# Sequence variants of a minibinder against sirohydrochlorin cobaltochelatase

The target was a bacterial sirohydrochlorin cobaltochelatase, an enzyme that inserts cobalt into a precursor of vitamin B12. The site comprised its hydrophobic N-terminal helix, neighbouring helical surfaces and a group of loops rich in polar and aromatic residues.

Target sequence: MKKRFAAFLAAALMGTMILSGCGSSKEETKAAETTAETATETKVDETKAAEGTTGGATEKVIMVVSFGTSYNDSREATIGAIETAIADAYPEYEVRRAFTSQMIIDKLKERDGLEIDNVEEALDRAVADGVKTLVVQPTHLMDGYEYTDLADALKAYEDKFEQVVLATPLLTSDEDFDAVAKAIAEETASYDDGETAICFMGHGTEADSNGIYAKLQEKMTAAGYENYYIGTVEAEPTLEDLLTAIKEKGVYTKVVLEPLMVVAGDHANNDMAGDEDDSWKSQFEAEGYEVECILKGLGELPAIQDIYVAHTQAAIDSLAK

The binder had 63 residues, arranged as two helices and a short C-terminal loop.

Starting sequence: SDEEMNLRIFLSVFQYILDEFIRRVEEWEEEGLSIEELIEIIEDFIKKFRMLLREYFYGEGYQ

Predicted complex (target, then binder):
């Protein structure tokens, strides 16, 4: 009875998902293999035998949570730089890494032999290590689906720590938008010659937080950065919106493309700078512009790293006493 | 190929999510827990699967 109910419920949920999606997997009603669950209980409860005393327990942790990337150089230059900036600012805290993308985690393990915790593994490890104060700094750009999921995951752990606090994403306050606008304008100032359109490519989202792109554009324009154009791969503003605005101004011979993303990963190398006809590079070239691509993520910029440190500081300031 | 690796990783991650879901539903049945607790288990499964689908179709670097 009990075993049949769980299997029936799983089959019904998978059947519903297949009917609503482009799924093609054949649904199987056979009894599931029960021997494959060893991977779910890895090492969460392992403590070092060398910890014969509580003096080795880590009391204060800053967990830096990123989506991740499989691009090794960009990961080190962006996520790693943010982690280092935070570690340097808070020597009394141990800085730890977690990624939200299980596909990237598994890809890095299979391809490179790297071991990186997901969010639940990092939280379980912090509990097992006796962590009392947990500060969580996401590297996410905005309060979108990924930030909401992180906040929800932390709710199950609120009673496991003396204190836990979640810092804000990069683009939260008006001051954040001003600081990001200044950082990206200063980084690209050498390109702003009056005949070059400087375009930043964000991912875009279906979440309500997609409004941050229009807000950032408004902040850049208000600050006098008149040759800057903010767009997205998957949402508004679209590439077509940017092409229209750039053509209407009618002053440009060159376009500079840079990601508005923490890392310069798959979208930056393919959707922005790729050789396929539908890349941003190819589309601007087809309209007669000279195109230069800057394959740098926001996390490489010291001014951006400083914003994450400021958000971590605000989270620490919110702790009791 | 990268396409074959990505599909294999997707299927492996899905199997892990599904096995965790089945384990949690079996535990819920054994302990005689409430309908509200079952709803939480179902909501968690749906959320994890939605995230996995977004990663697979939009590629890495989503958000």
């Amino acid at each position: 009875m009990k075993k049949r109910f769980a299997a029936f419920l799983a089959a019904a949920l998978m059947g519903t998902m297949i009917l609503s999606g482009c799924g093609s997997s054949k649904e199987e009603t056979k009894a599931a293999e029960t021997t494959a669950e060893t991977a779910t209980e890895t090492k969460v409860d392992e403590t070092k035998a060398a910890e014969g005393t509580t003096g080795g327990a880590t009391e204060k942790v800053i967990m830096v949570v990123s989506f991740g990337t499989s691009y090794n150089d960009s990961r080190e230059a962006t996520i790693g730089a943010i982690e280092t900036a935070i570690a340097d600012a808070y020597p009394e805290y141990e800085v730890r890494r977690a990624f939200t993308s299980q596909m990237i985690i598994d890809k890095l393990k299979e391809r490179d032999g790297l071991e990186i915790d997901n969010v639940e593994e990092a939280l379980d490890r912090a509990v097992a290590d006796g962590v009392k104060t947990l500060v969580v700094q996401p590297t996410h750009l905005m309060d979108g689906y990924e930030y909401t999921d992180l906040a929800d995951a932390l709710k199950a752990y609120e009673d496991k720590f003396e204190q836990v606090v979640l810092a804000t994403p990069l683009l939260t306050s008006d001051e954040d938008f001003d600081a990001v606008a200044k950082a990206i304008a200063e980084e690209t100032a050498s390109y702003d010659d009056g005949e070059t359109a400087i375009c930043f490519m964000g991912h875009g989202t279906e979440a309500d937080s997609n409004g941050i792109y229009a807000k950032l554009q408004e902040k850049m324009t208000a600050a006098g950065y008149e040759n800057y154009y903010i767009g997205t791969v998957e949402a508004e503003p679209t590439l077509e919106d940017l092409l229209t605005a750039i053509k209407e101004k009618g002053v440009y011979t060159k376009v500079v493309l840079e990601p508005l993303m923490v890392v310069a990963g798959d979208h930056a190398n393919n959707d922005m700078a790729g050789d396929e006809d539908d890349s941003w590079k190819s589309q601007f070239e087809a309209e007669g512009y000279e195109v230069e691509c800057i394959l740098k993520g926001l996390g490489e910029l010291p001014a951006i790293q400083d914003i994450y440190v400021a958000h971590t500081q605000a989270a620490i300031d919110s702790l009791a006493k | 190929s990268d396409e074959e690796m990505n599909l294999r990783i997707f299927l492996s991650v899905f199997q892990y999510i599904l096995d965790e879901f089945i384990r949690r539903v079996e535990e819920w049945e054994e302990e005689g827990l409430s309908i509200e607790e079952l709803i939480e288990i179902i909501e968690d499964f749906i959320k994890k699967f939605r995230m996995l689908l977004r990663e697979y179709f939009y590629g890495e670097g989503y958000q």

All structures and outcomes reported here came from computational prediction, and none was measured in a laboratory. Each variant was made from the best design so far and compared with it. All mutations were in the binder.

## 1. Methionine in place of Ile42

Methionine in place of Ile42, in the second helix, gave a poorer predicted binder. Isoleucine had rested against Leu9 in the target's N-terminal helix. The variant could not be placed reliably on the target, so no new contacts were available to explain the loss.

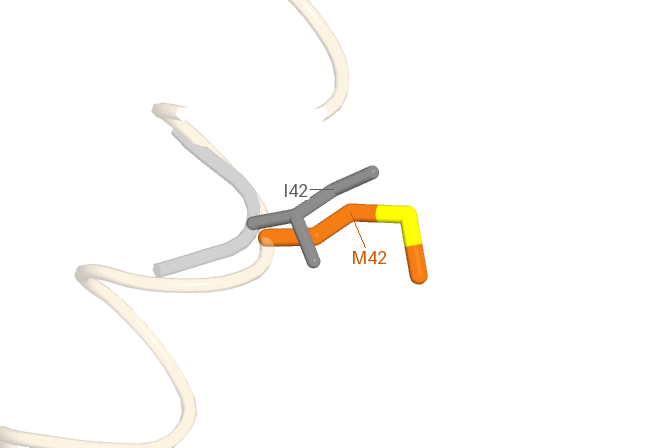
Methionine (orange) in place of Ile42 (gray), with the earlier binder superimposed on the new pose; target residues, blue in the close-ups, are too distant to appear here. The close-ups each come from a single predicted structure, whose polar contacts are dashed; only those that persist from model to model count as bonds in the text.

## 2. Proline in place of Ile42

Proline in place of Ile42 produced a large predicted loss. Again, no dependable binding pose emerged. Proline lacks the amide hydrogen needed for helical hydrogen bonding, so it probably disturbed the segment facing target Leu9.

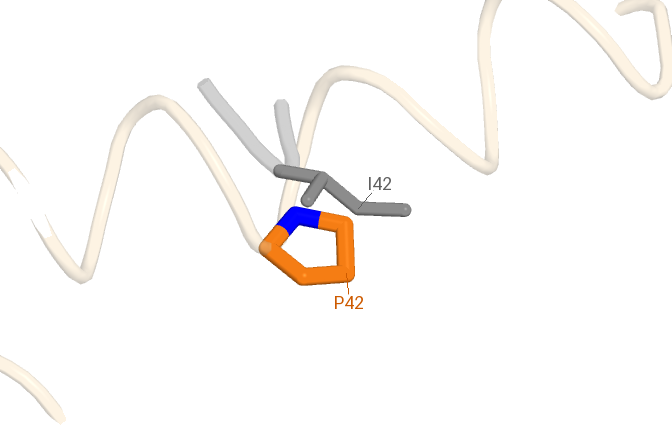
Proline in place of Ile42, with the earlier binder superimposed on the new pose and no target residue near enough to draw.

## 3. Aspartate in place of Glu60

With aspartate in place of Glu60, in the C-terminal loop, the predicted effect was positive. Like glutamate, aspartate hydrogen-bonded to target Thr69 and Ser70 and lay against Tyr71, Ile104 and Asp266. Its backbone also formed new hydrogen bonds with Asp266, suggesting that the shorter side chain drew the loop closer despite the neighbouring negative charges. Elsewhere, binder Asp2 gained a salt bridge, and Asn6 a hydrogen bond, to target Lys107. The mutation was carried forward.

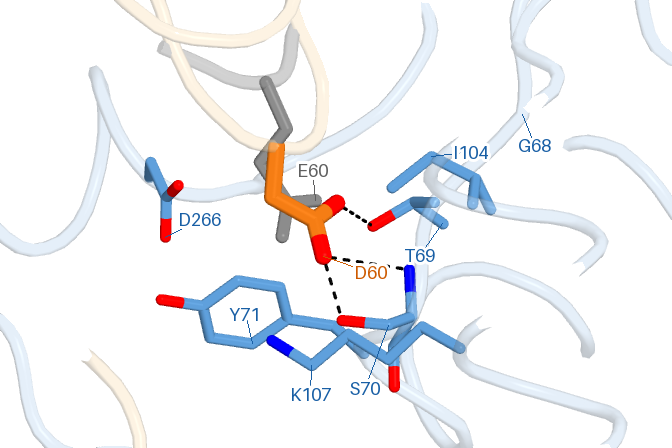
Aspartate in place of Glu60, with target Thr69, Ser70, Tyr71, Ile104 and Asp266.

## 4. Arginine in place of Tyr58

Arginine in place of Tyr58, at the end of the second helix, brought a predicted loss. Tyrosine had lain against target His203 and Glu234, with its backbone hydrogen-bonded to His267. Arginine formed a salt bridge with Glu234 but gave up both histidines, and the bridge from binder Asp2 to target Lys107 disappeared. In this setting, the new charge pair apparently did not make up for those contacts.

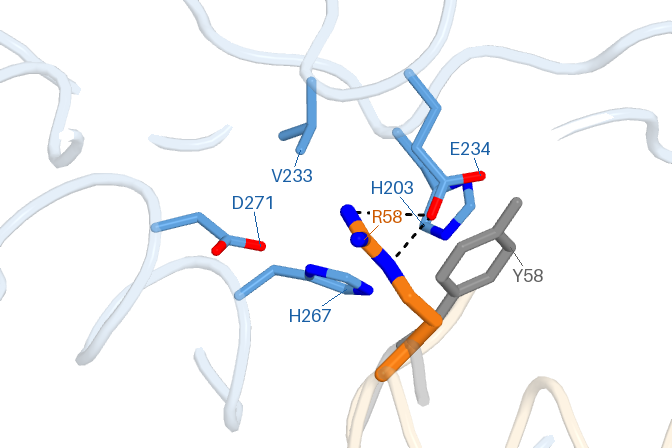
Arginine in place of Tyr58, with target His203, Glu234 and His267.

## 5. Leucine in place of Asp60

The variant with leucine in place of Asp60 was a poorer predicted binder. The pose changed, and leucine only grazed target His203, Glu234 and His267, leaving the network around Thr69, Ser70 and Asp266. A side chain able to accept hydrogen bonds, as both aspartate and glutamate can, seemed necessary to hold the loop there.

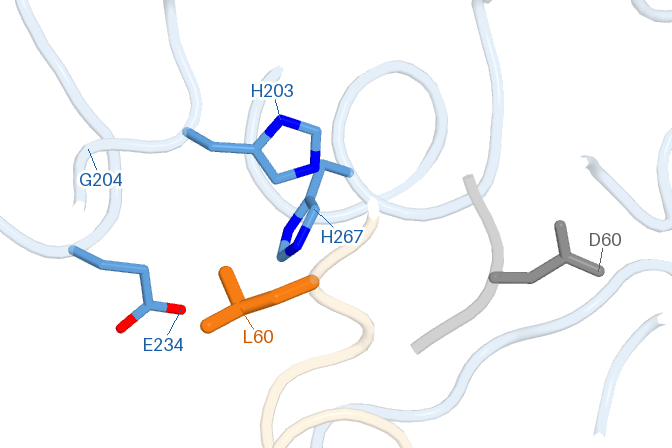
Leucine in place of Asp60, with target His203, Glu234 and His267 and the earlier binder superimposed on the new pose.

## 6. Leucine in place of Gln63

Leucine in place of Gln63, the last binder residue, left predicted binding about the same. Glutamine had only brushed the target, whereas leucine settled against target Phe67 and Glu146. The binder also moved, separating its Phe45 from target Met14, and these changes may have offset each other. The mutation was not kept.

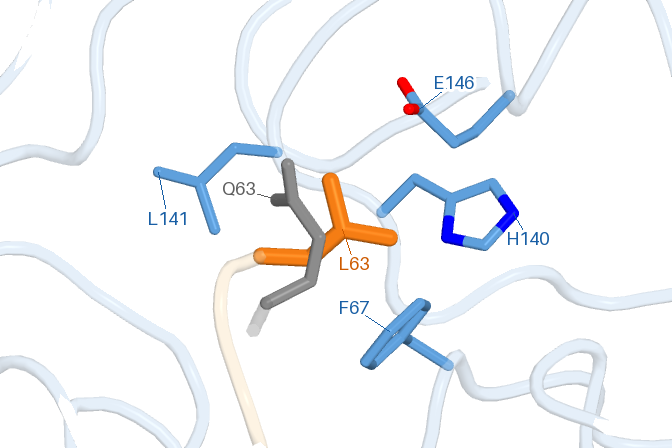
Leucine in place of Gln63, with target Phe67, His140, Leu141 and Glu146.

## 7. Asparagine in place of Tyr62

The predicted effect of asparagine in place of Tyr62, in the loop, was negative. Tyrosine had contacted target Phe67, Glu146 and His203 and hydrogen-bonded to Glu146. Asparagine scarcely reached Glu146 and His203, probably because it was too small to replace the aromatic ring.

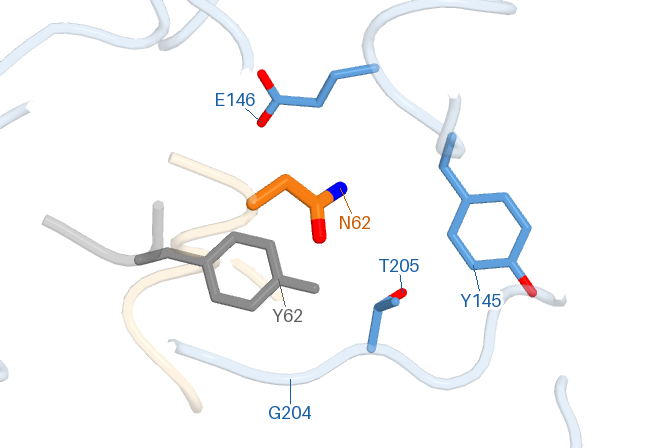
Asparagine in place of Tyr62, with target Tyr145, Glu146, Gly204 and Thr205 and the earlier binder superimposed on the new pose.

## 8. Leucine in place of Glu55

Leucine in place of Glu55, in the second helix, led to a predicted loss. Leucine still touched target Phe67 and Ser101 but could not reproduce glutamate's hydrogen bonds to Ser101 and the Met103 backbone. In the altered pose, binder Arg54 gained a salt bridge to target Asp149, which apparently did not compensate.

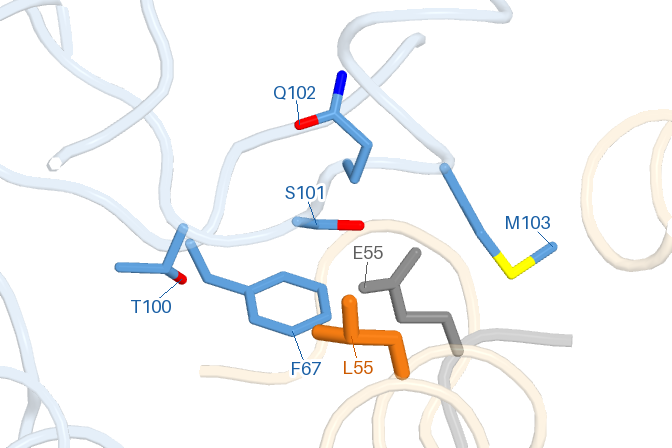
Leucine in place of Glu55, with target Phe67, Ser101, Gln102 and Met103.

## 9. Phenylalanine in place of Leu11

Phenylalanine in place of Leu11, in the first helix, gave a better predicted binder. Neither residue made a consistent target contact, so direct interactions did not explain the result. The binder repositioned, with its Gly61 and Gln63 gaining hydrogen bonds to the backbones of target Gly68 and Leu141, respectively, while some other contacts lapsed. The larger ring may have acted indirectly through the binder's own packing. The mutation was carried forward.

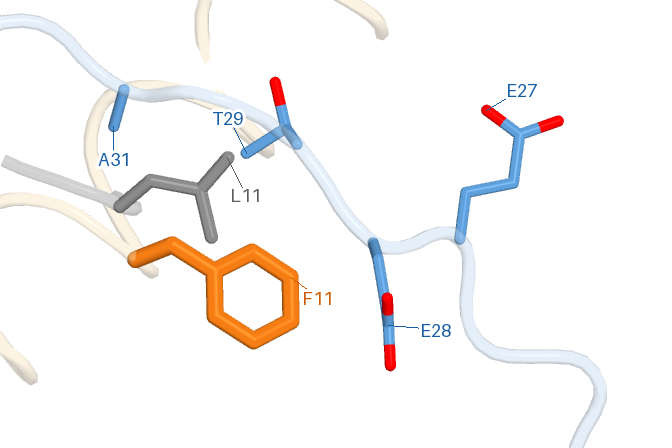
Phenylalanine in place of Leu11, with target Glu27, Glu28, Thr29 and Ala31.

## 10. Threonine in place of Val13

Threonine in place of Val13, in the first helix, had a strongly negative predicted effect. Threonine kept valine's contact with target Gln102 and added a hydrogen bond to Asp106. However, the pose changed, and binder Asp2, Met5 and Met51 lost their respective interactions with target Lys107, Glu110 and Asp149. The new hydroxyl may have favored a poorer overall fit, although the local contacts did not account for so large a loss.

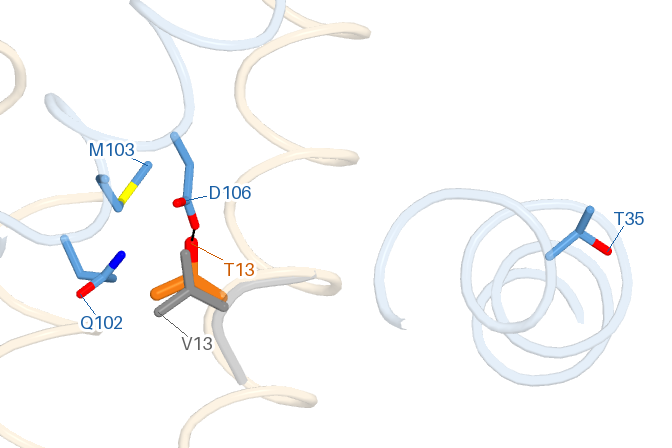
Threonine in place of Val13, with target Gln102, Met103 and Asp106.

## 11. Glutamine in place of Gly61

With glutamine in place of Gly61, the variant was a far poorer predicted binder. Glycine's backbone hydrogen bond to target Gly68 gave way to a contact with His267. The binder moved, and its Asp2, Met5 and Phe10 lost contacts along the first helix. The loop probably relied on glycine's small size or its unusual backbone freedom.

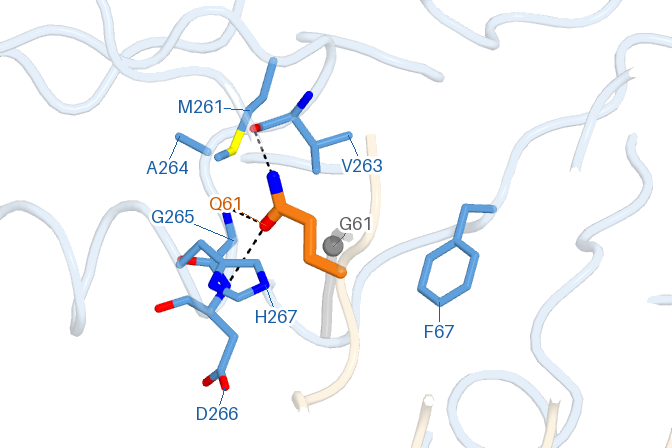
Glutamine in place of Gly61, with target Phe67, Val263, Asp266 and His267.

## 12. Lysine in place of Phe57 and arginine in place of Tyr58

Lysine in place of Phe57, together with arginine in place of Tyr58, produced a large predicted gain. Phe57 had made no lasting target contact, and lysine only skimmed target His203 and Glu234. In a shifted pose, Arg58 kept tyrosine's backbone hydrogen bond to target His267 and added one to His203. It also lay against target Phe67, formed a salt bridge with Glu146 and hydrogen-bonded to Thr205.

The same arginine had paired with target Glu234 and fared poorly in variant 4. Its value therefore appeared to depend on context, perhaps on binder Lys57, Phe11 or both, and neither new mutation could be credited alone. Both were carried forward.

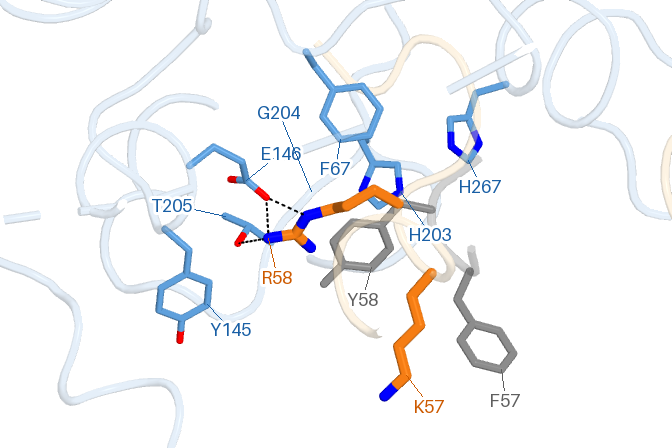
Lysine in place of Phe57 and arginine in place of Tyr58, with target Phe67, Glu146, His203, Thr205 and His267.

## 13. Valine in place of Glu55

Valine in place of Glu55 resulted in a predicted loss. It preserved the contacts with target Phe67, Ser101 and Met103, but not the hydrogen bonds to Ser101 and the backbones of Gln102 and Met103. Together with the leucine variant, this suggested that nonpolar contact alone was insufficient here.

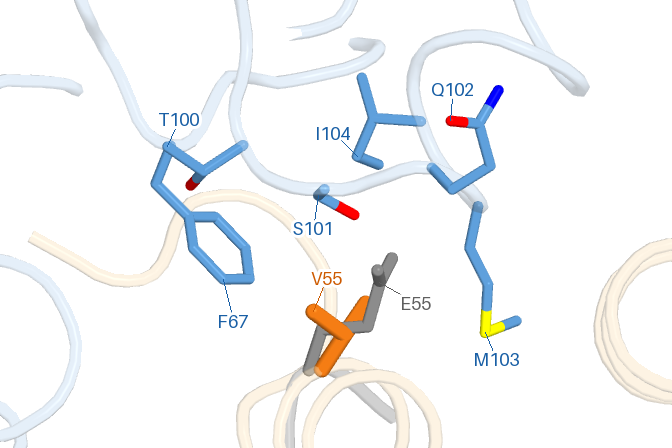
Valine in place of Glu55, with target Phe67, Ser101, Gln102 and Met103.

## 14. Isoleucine in place of Val25 and glutamate in place of Arg58

Combining isoleucine in place of Val25 with glutamate in place of Arg58 gave a much poorer predicted binder. Isoleucine, in the first helix, kept the contact with target Ala6 and added Phe5. Glutamate hydrogen-bonded to target His203 and His267, but lost the Glu146 salt bridge and sat near the similarly charged Glu234. The charge reversal was the more plausible cause, although the mutations were not tested separately.

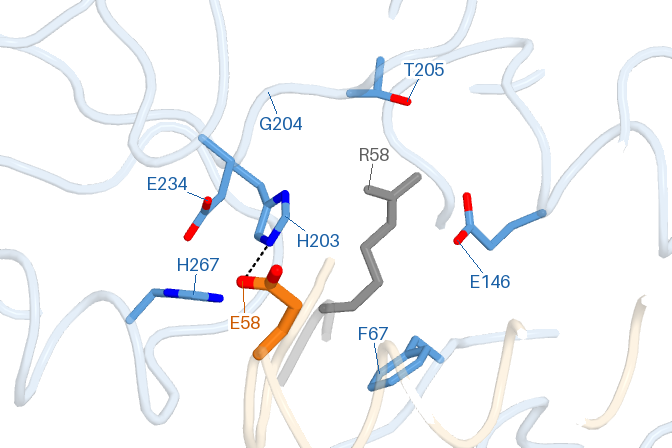
Glutamate in place of Arg58, with target Glu146, His203, Glu234 and His267.

## 15. Tyrosine in place of Phe49

For tyrosine in place of Phe49, in the second helix, the predicted effect was negative. Phenylalanine had nestled against target Met14, Met17 and Ile18, whereas tyrosine retained only Met17. The added hydroxyl was probably ill suited to this hydrophobic patch.

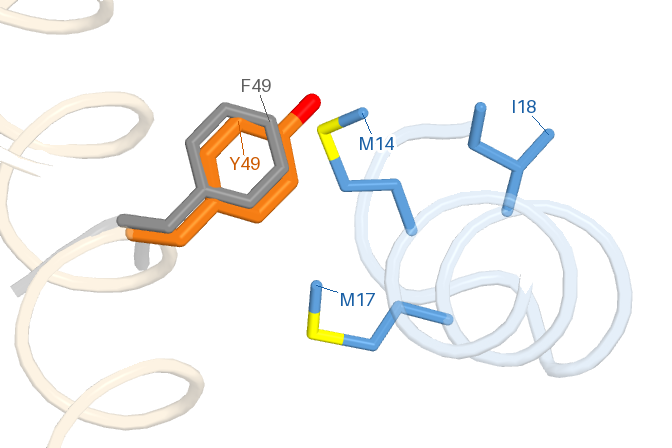
Tyrosine in place of Phe49, with target Met14, Met17 and Ile18.

## 16. Glutamine in place of Arg50 and aspartate in place of Gln63

Glutamine in place of Arg50, with aspartate in place of Gln63, had an essentially neutral predicted effect. Position 50, in the second helix, still touched target Met17. Aspartate exchanged a hydrogen bond to the target's Leu141 backbone for one to His140 and added contact with Phe67. Its backbone hydrogen bonds to target Val262 and Val263 persisted, which may explain the tolerance. Neither mutation was kept.

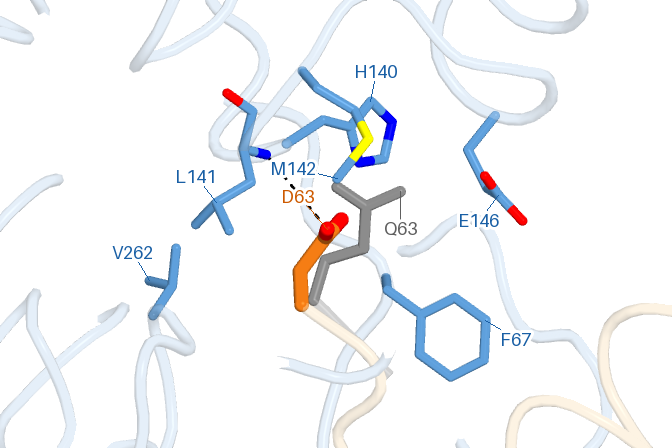
Aspartate in place of Gln63, with target Phe67, His140, Leu141 and Val262.

## 17. Histidine in place of Met5 and glycine in place of Phe49

Histidine in place of Met5, with glycine in place of Phe49, brought a large predicted loss. Histidine, in the first helix, retained methionine's contact with target Lys107 but not Glu110. Glycine lost target Met14 and Ile18 and hardly reached Met17, and the pose changed. Removing the ring probably mattered, but the two contributions could not be separated.

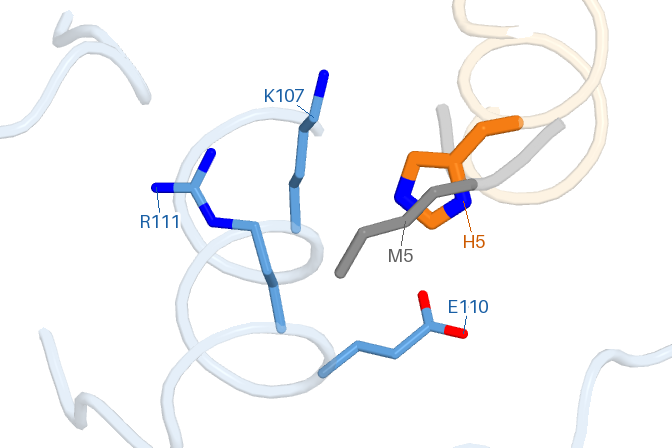
Histidine in place of Met5, with target Lys107, Glu110 and Arg111.

## The final design

Variant 12 was the best design overall and a far better predicted binder than the start, with a confidently modelled interface. It carried phenylalanine in place of Leu11, lysine in place of Phe57, arginine in place of Tyr58 and aspartate in place of Glu60.

Final sequence: SDEEMNLRIFFSVFQYILDEFIRRVEEWEEEGLSIEELIEIIEDFIKKFRMLLREYKRGDGYQ

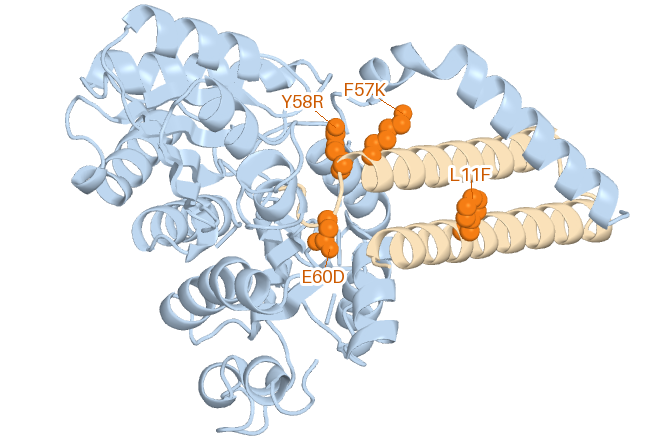
The whole final complex, with the target in pale blue, the binder in pale orange and the side chains that differ from the start as orange spheres.

## What the predictions favored against this target

Along the target's N-terminal helix, the predictions favored hydrophobic binder residues, notably isoleucine at 42 and phenylalanine at 49. Beside target Gln102 they preferred valine at 13 to threonine. The contacts of binder Asp2 and Met5 with target Lys107 and Glu110 often lapsed in poorer variants. Phenylalanine at 11 helped without steadily touching the target.

At the target's loops, the predictions favored well-placed polar groups: glutamate at binder position 55 for target Ser101 and the adjoining backbone, and aspartate at 60 for target Thr69 and Ser70. Glycine at 61 and tyrosine at 62 were also preferred, whereas position 63 tolerated varied side chains. Arginine at 58, paired with target Glu146, was favored only in a binder that also carried Lys57 and Phe11.

The predictions argued against methionine and especially proline at 42, added hydroxyls at 13 or 49, nonpolar residues at 55 or 60, a bulky residue at 61 and a small one at 62. Paired mutations suggested, less firmly, avoiding negative charge at 58 and loss of the ring at 49.